Engineer: A tyrosine stands on a helix in the site we are considering on the addiction module toxin RelE from a Chromatiales bacterium. Here are the sequences, numbered straight along each chain without an antibody scheme.

Target: MKLSFTSRASDDVQSIARFYARLHRSLGVDFINELYRTVSHLPANPELAPRVFRAYRRLTLRRFPYYVIYRIDREANLIRIAAVFHQHRRPDDWRGRVEEPTATYKITRIAA

Starting nanobody: EVQLVESGGGLVQAGDSLRLSCTASGRTDDILPTAWFRQAPGKEREFVSVIFPEFGVTDYADSVRGRFSISADSAKNTVYLQMNSLKPEDTAVYYCAVGGKSSGYFSKSEKDMQHWGQGTQVTVSS

Here is the predicted structure of the unmutated complex.
């Protein structure tokens, strides 16, 4: 099973990494590494996190105060990452995003 | 299987510039983060620079920061390392590498890299 980020989820990651890089030059890559470490378990264990809204599930990053919102698309054999949100944000902020018609996805290979 | 080919190495004088290229083939639609490492004679392989093209994020070893610049051309599946203001201390074999297959994270340690190029020699004379 492969990983896929929506365009908006990729934008989330880019914005967060840029924010941390402005605080300290190495923190942007540290955030990307923690994200990769966290989501790399999903291809082998797609149901790692419980559902929190419809088909969507929520993972927590250990070293950064962010959640990863994802769903399993078994027909496409994909793990679809829909959002990366700060843990103090309300769930409604990402729920509105996933209720939008047809999200645009990029095929991003993060190691299985 | 990913195959990586470096090019652009050579013999130059201190203060000169070189641009190295790393072209990926094989699993080209699945390019992971790409890094440059170097190994000077009698030394361990060390991290130089990394790029995450999907997110526009880069990083550098302190010894090269401000002198080296990493970039990507996704249409050509190629990553470049622009090396300016070269010093004799930059003399090494330069390797490109792609992030670990099993964990999906980038480490500045060579042991977490899954695929390596053959290396290209850069020699900077004083």
């Amino acid at each position: 099973m492969k990983l896929s980020f929506t365009s908006r989820a990729s934008d989330d990651v880019q914005s967060i990494a840029r924010f941390y890089a402005r605080l300290h030059r190495s923190l942007g890559v540290d955030f990307i590494n923690e994200l990769y470490r966290t989501v790399s378990h999903l291809p082998a264990n797609p149901e790692l996190a419980p559902r929190v809204f419809r088909a969507y599930r929520r993972l927590t990053l250990r070293r950064f105060p962010y959640y990863v919102i994802y769903r399993i698309d078994r027909e496409a054999n994909l793990i679809r990452i829909a959002a990366v949100f700060h843990q103090h944000r309300r769930p409604d902020d990402w729920r509105g995003r996933v209720e939008e018609p047809t999200a645009t996805y990029k095929i991003t290979r993060i190691a299985a | 299987e990913v195959q990586l080919v470096e090019s652009g190495g050579g013999l130059v004088q201190a203060g000169d510039s070189l641009r190295l290229s790393c072209t990926a083939s094989g699993r080209t639609d699945d390019i992971l983060p790409t890094a440059w490492f170097r190994q000077a004679p009698g030394k361990e392989r060390e991290f130089v620079s990394v790029i995450f093209p999907e997110f526009g994020v880069t990083d550098y070893a302190d010894s090269v920061r401000g002198r080296f610049s990493i970039s990507a051309d996704s249409a050509k599946n190629t990553v470049y390392l622009q090396m300016n203001s070269l010093k004799p201390e930059d003399t090494a074999v330069y390797y490109c590498a792609v992030g670990g297959k099993s964990s999906g994270y980038f480490s500045k340690s060579e042991k977490d890299m899954q695929h390596w190029g053959q290396g290209t020699q850069v020699t900077v004379s004083s």

How do they meet?

Analyst: All structures and outcomes here come from prediction, with nothing measured. That tyrosine is the target's Tyr36, which shares a helical face with Val29, Ile32 and Asn33. The binder's CDR2 lies across this face and a neighboring helix, CDR3 meets Asn33, and framework Asp62 forms a salt bridge with target Arg25.

Engineer: Binder Phe106 in CDR3 makes a backbone hydrogen bond with target Asn33. What does F106S do?

Analyst: The variant ranks level with the parent sequence, our best design so far, which stays. Ser106 only grazes Asn33 and binder Tyr105 loses its packing there, so these contacts seem dispensable.

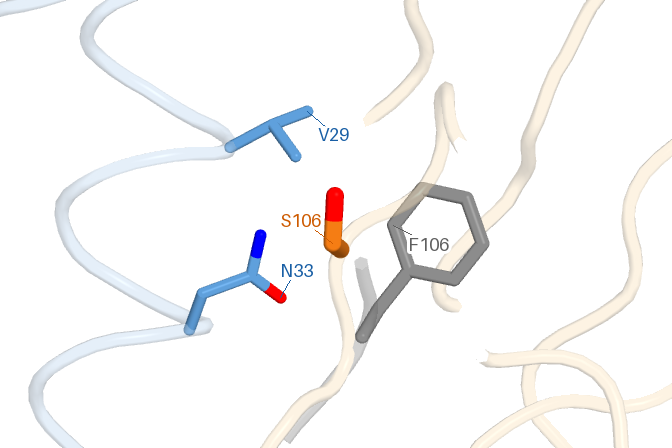
F106S near target Val29 and Asn33, with the old side chain gray, the new one orange and target residues blue. In every panel, a dashed line is a polar contact in that particular model; the discussion ignores those that don't recur across predictions.

Engineer: And S103T, where the CDR3 serine brushes target Tyr36 and Ser40?

Analyst: The predicted effect is neutral. Threonine brushes the same pair, its extra methyl apparently finding little to do.

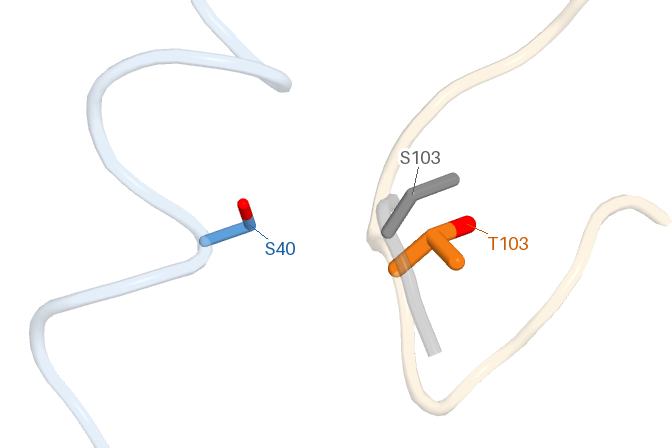
S103T beside target Ser40.

Engineer: Binder Gly104 lightly touches target Tyr36. What about G104P?

Analyst: It comes out even. Proline skims Asn33 and Tyr36, and the loop seems to tolerate the stiffer backbone.

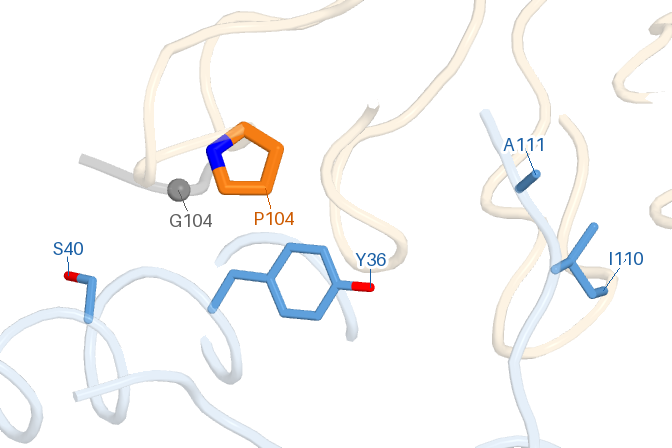
G104P with target Tyr36, Ser40, Ile110 and Ala111.

Engineer: In CDR2, Phe55 rests against target Ser10, Val13, Ile32 and Tyr36, with a backbone hydrogen bond to Gln14. How does F55L fare?

Analyst: It is predicted to bind worse, and the complex has no reliable placement. Leucine is still hydrophobic, but probably cannot span the two helices as the broad ring does.

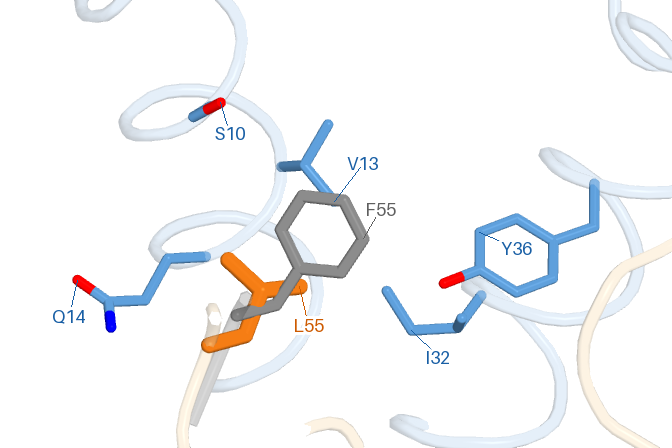
F55L laid onto the earlier pose, with target Ser10, Val13, Gln14, Ile32 and Tyr36.

Engineer: And F55S, putting serine among those same neighbors?

Analyst: That ranks worse too, again with an uncertain pose. Both replacements can still make backbone hydrogen bonds, so the missing ring is the likely cause.

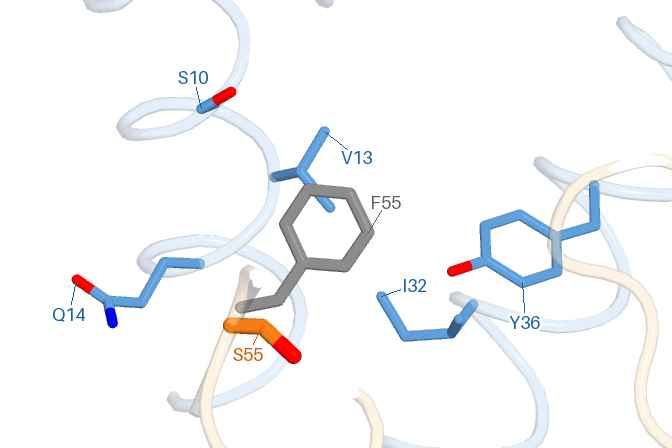
F55S laid onto the earlier pose, with target Ser10, Val13, Gln14, Ile32 and Tyr36.

Engineer: What of I31T with F106I? CDR1's Ile31 has no lasting contact, and Phe106 has its bond to target Asn33.

Analyst: Together they leave the ranking about where it was. Thr31 stays off the target, and Ile106 keeps the backbone bond, which evidently needs no ring.

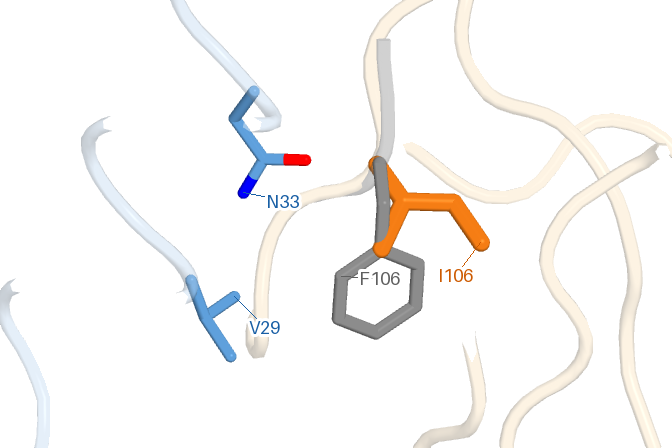
F106I near target Val29 and Asn33.

Engineer: Binder Leu32, also in CDR1, has no regular partner on the target. L32H?

Analyst: The prediction hardly moves. Histidine finds no partner either, which may be why the added polarity matters so little.

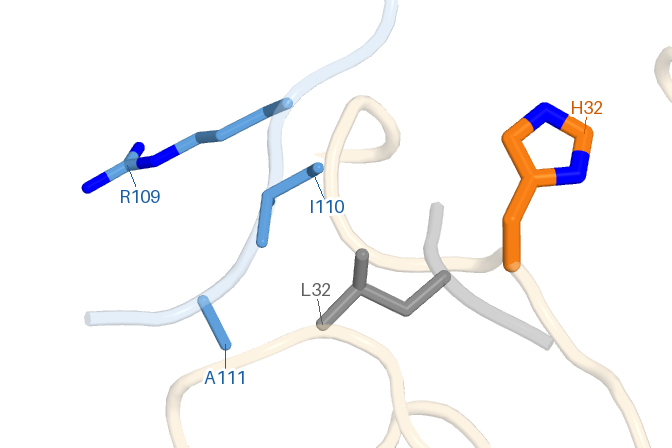
L32H with target Arg109, Ile110 and Ala111.

Engineer: CDR3's Tyr105 leans on target Asn33. What happens with Y105W?

Analyst: It ties with the parent sequence. Tryptophan leans on the same residue, so the larger ring seems to add nothing.

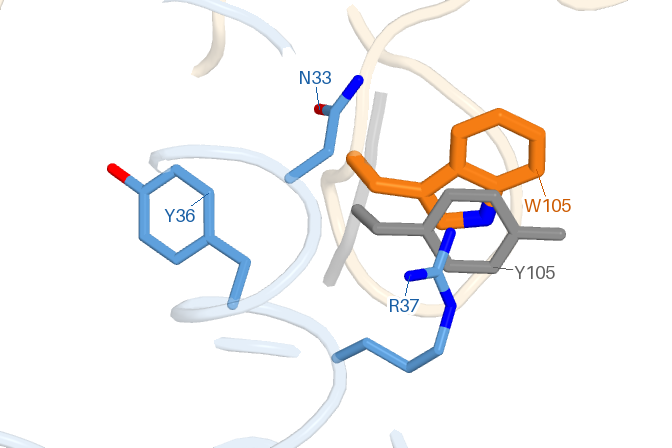
Y105W with target Asn33, Tyr36 and Arg37.

Engineer: How about K101F, at a CDR3 lysine with no consistent target contact?

Analyst: The swap is computed to be neutral. Phe101 does settle against target Tyr36, but that contact alone appears insufficient.

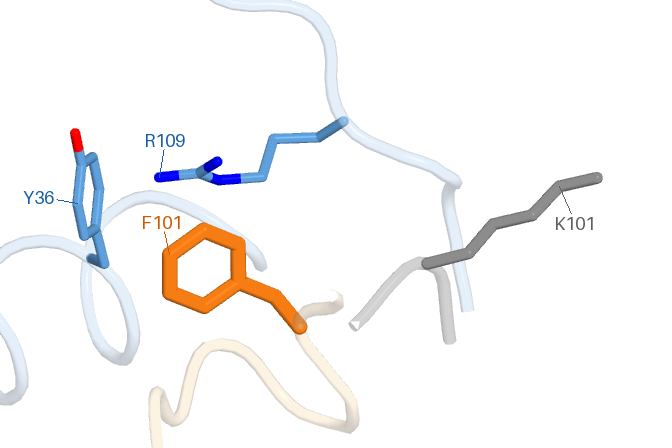
K101F with target Tyr36 and Arg109, the old binder laid onto the new pose.

Engineer: CDR1's Asp30 also lacks a stable contact. Does D30E change anything?

Analyst: The variant ranks about the same. The longer acid just reaches target Arg109, probably too loosely for a useful salt bridge.

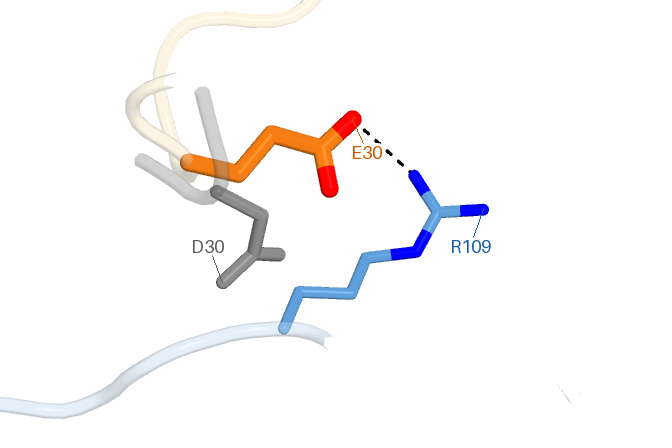
D30E near target Arg109.

Engineer: And T58I, where the CDR2 threonine doesn't steadily touch the target?

Analyst: It comes out behind in the prediction, with no dependable pose. Contacts don't explain this, though the threonine's hydroxyl may help hold CDR2 in shape.

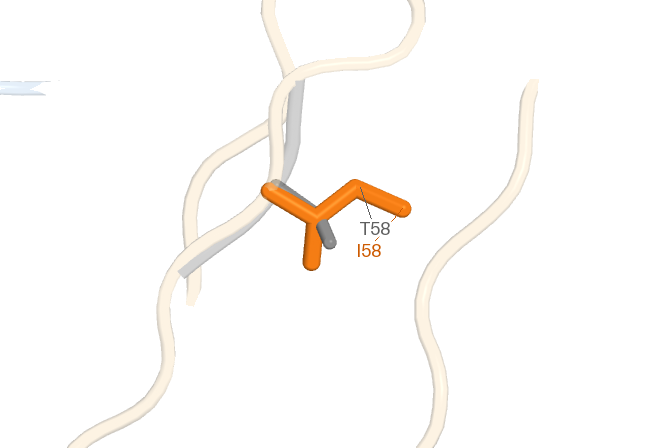
T58I laid onto the earlier pose, with no target residue close enough to draw.

Engineer: Binder Asp59 lies against target Val29. What does D59F give?

Analyst: There is no clear gain or loss. The ring covers target Ala21, Gly28, Val29 and Ile32, and binder Val57 picks up Gln14. However, binder Phe52 loses Val29 and Phe55 loses Ile32, so the changes may cancel. The parent sequence is still the starting design.

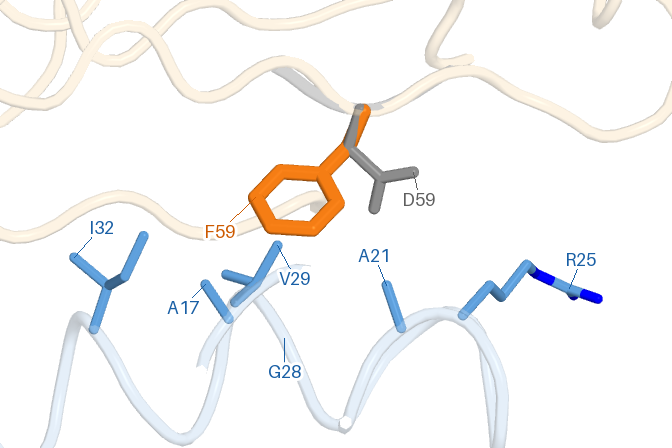
D59F with target Ala21, Gly28, Val29 and Ile32, the old binder laid onto the new pose.

Engineer: Consider D29S in CDR1 with S102Y in CDR3. Neither original residue keeps contact with the target.

Analyst: This variant ranks better and becomes the parent sequence. Ser29 stays clear, while Tyr102 nestles against target Leu3, Tyr36, Val39 and Ser40 and hydrogen-bonds to Leu3's backbone. The pose shifts, and binder Lys101 meets Tyr36. A ring with a hydroxyl plausibly suits this partly polar patch, but neither swap appears alone, so the credit belongs to the pair.

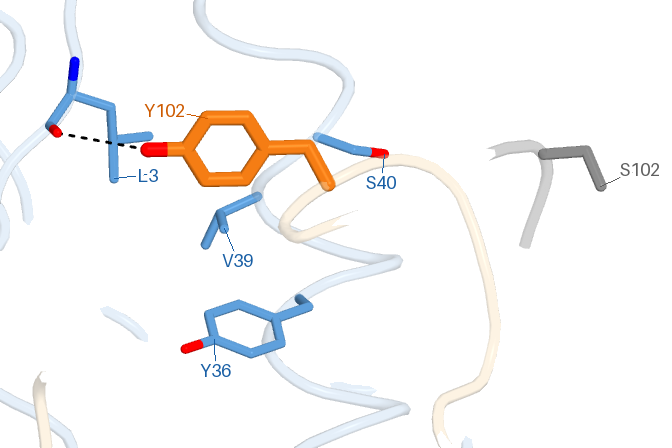
S102Y with target Leu3, Tyr36, Val39 and Ser40, the old binder laid onto the new pose.

Engineer: CDR1's Pro33 now sits against target Tyr36, and Phe106 still bonds to target Asn33. What about P33Q with F106M?

Analyst: The predicted effect is negative, so both are dropped. Gln33 only skims target Asn33, while Met106 packs against it. The shifted pose adds contacts, including a salt bridge from binder Asp30 to target Lys2, but separates binder Phe52 from Tyr36, Phe55 from Phe5, and Tyr105 from Asn33. Position 106 tolerates other swaps, which casts suspicion on losing the rigid proline without proving it.

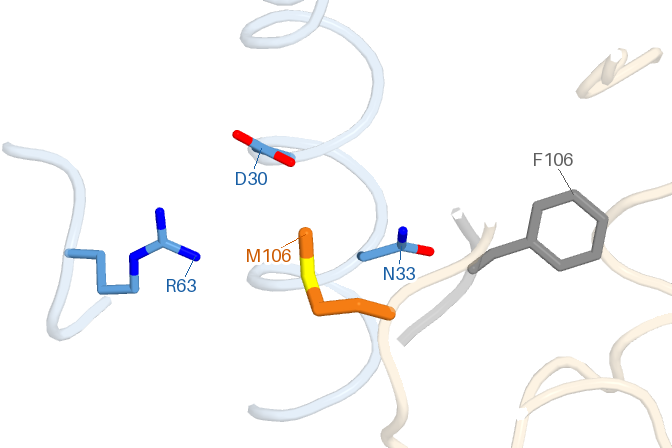
F106M with target Asp30, Asn33 and Arg63.

Engineer: CDR2's Glu54 touches target Phe5. How does E54Q compare?

Analyst: It ranks alongside the parent sequence and isn't kept. Gln54 hydrogen-bonds to target Ser10, but binder Lys101 leaves Tyr36 and Tyr102 leaves Leu3, perhaps offsetting that bond.

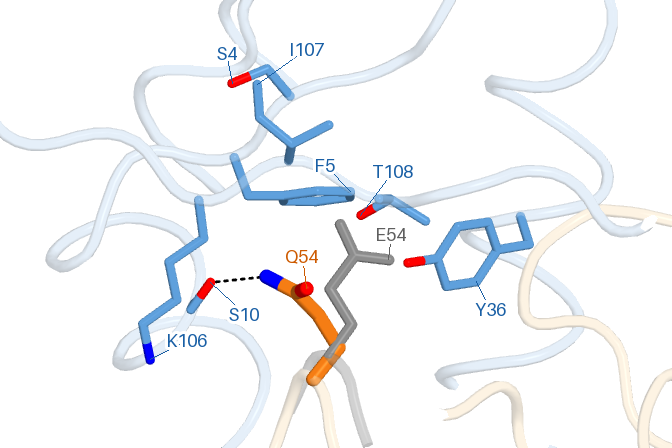
E54Q with target Phe5, Ser10 and Tyr36.

Engineer: Val57 in CDR2 contacts target Gln14, Ala17 and Ile32. What about V57F?

Analyst: It is predicted to bind better and is carried forward. With a shift in pose, Phe57 spreads over target Ala17, Arg18, Ala21, Gly28, Val29 and Ile32. The small alanines and glycine probably leave a hollow between the helices that a ring fills more fully than valine.

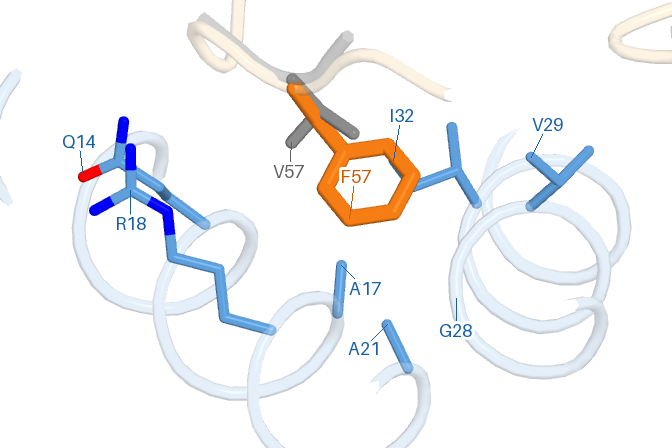
V57F with target Ala17, Arg18, Ala21, Gly28, Val29 and Ile32.

Engineer: In this parent sequence, Glu54 touches target Phe5 and hydrogen-bonds to Tyr36. What does E54Q do here?

Analyst: It comes out ahead in the prediction and is kept. Gln54 stays against Phe5 and makes a backbone hydrogen bond with Ser10. As the pose shifts, binder Tyr102 gains Arg37, while Phe52 loses Tyr36 and Phe57 loses Val29. A neutral amide may be easier to bury than a charge, but the same swap is neutral with Val57, so any benefit seems to depend on the surrounding fit.

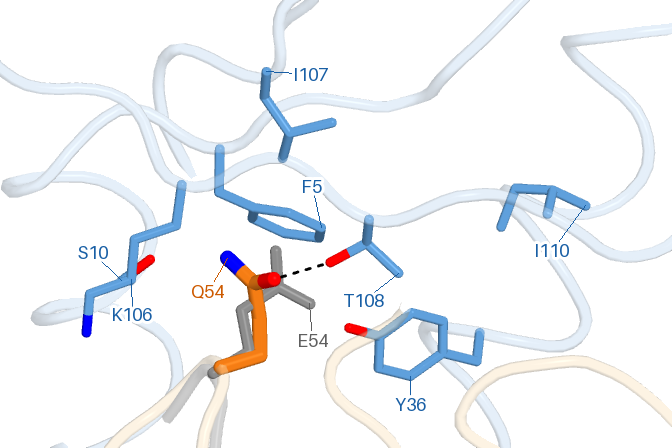
E54Q in the Phe57 design, with target Phe5, Ser10 and Tyr36.

Engineer: Which design is best overall?

Analyst: The one carrying D29S, E54Q, V57F and S102Y. It ranks far better than the start, with a confidently predicted interface.

Final nanobody: EVQLVESGGGLVQAGDSLRLSCTASGRTSDILPTAWFRQAPGKEREFVSVIFPQFGFTDYADSVRGRFSISADSAKNTVYLQMNSLKPEDTAVYYCAVGGKYSGYFSKSEKDMQHWGQGTQVTVSS

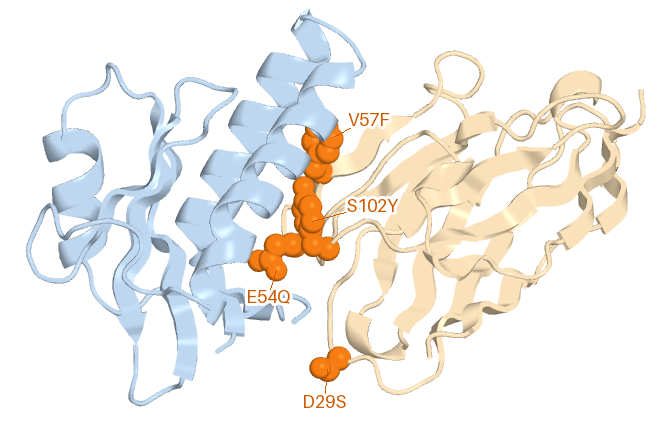
The final complex, target pale blue and binder pale orange, with side chains that differ from the start as orange spheres.

Engineer: So what does this target want from a binder?

Analyst: The predictions favor aromatic rings in CDR2: Phe55 among target Phe5, Ser10, Val13, Ile32 and Tyr36, Phe57 over the hollow near Ala17, Ala21 and Gly28, and Phe52 against Val29 and Ile32. Alongside Phe57, they prefer neutral glutamine at binder position 54. Backbone hydrogen bonds from binder positions 54 to 56 reach target Ser10 and Gln14, and Asp62 pairs with Arg25.

In CDR3, they favor Tyr102, introduced together with Ser29 and now lying against target Tyr36 and Arg37. Binder positions 103 to 106 tolerate several side chains, and extra bulk at 59, 101 or 105 brings no predicted gain. The changes to avoid are shrinking Phe55, putting isoleucine at 58, and combining P33Q with F106M.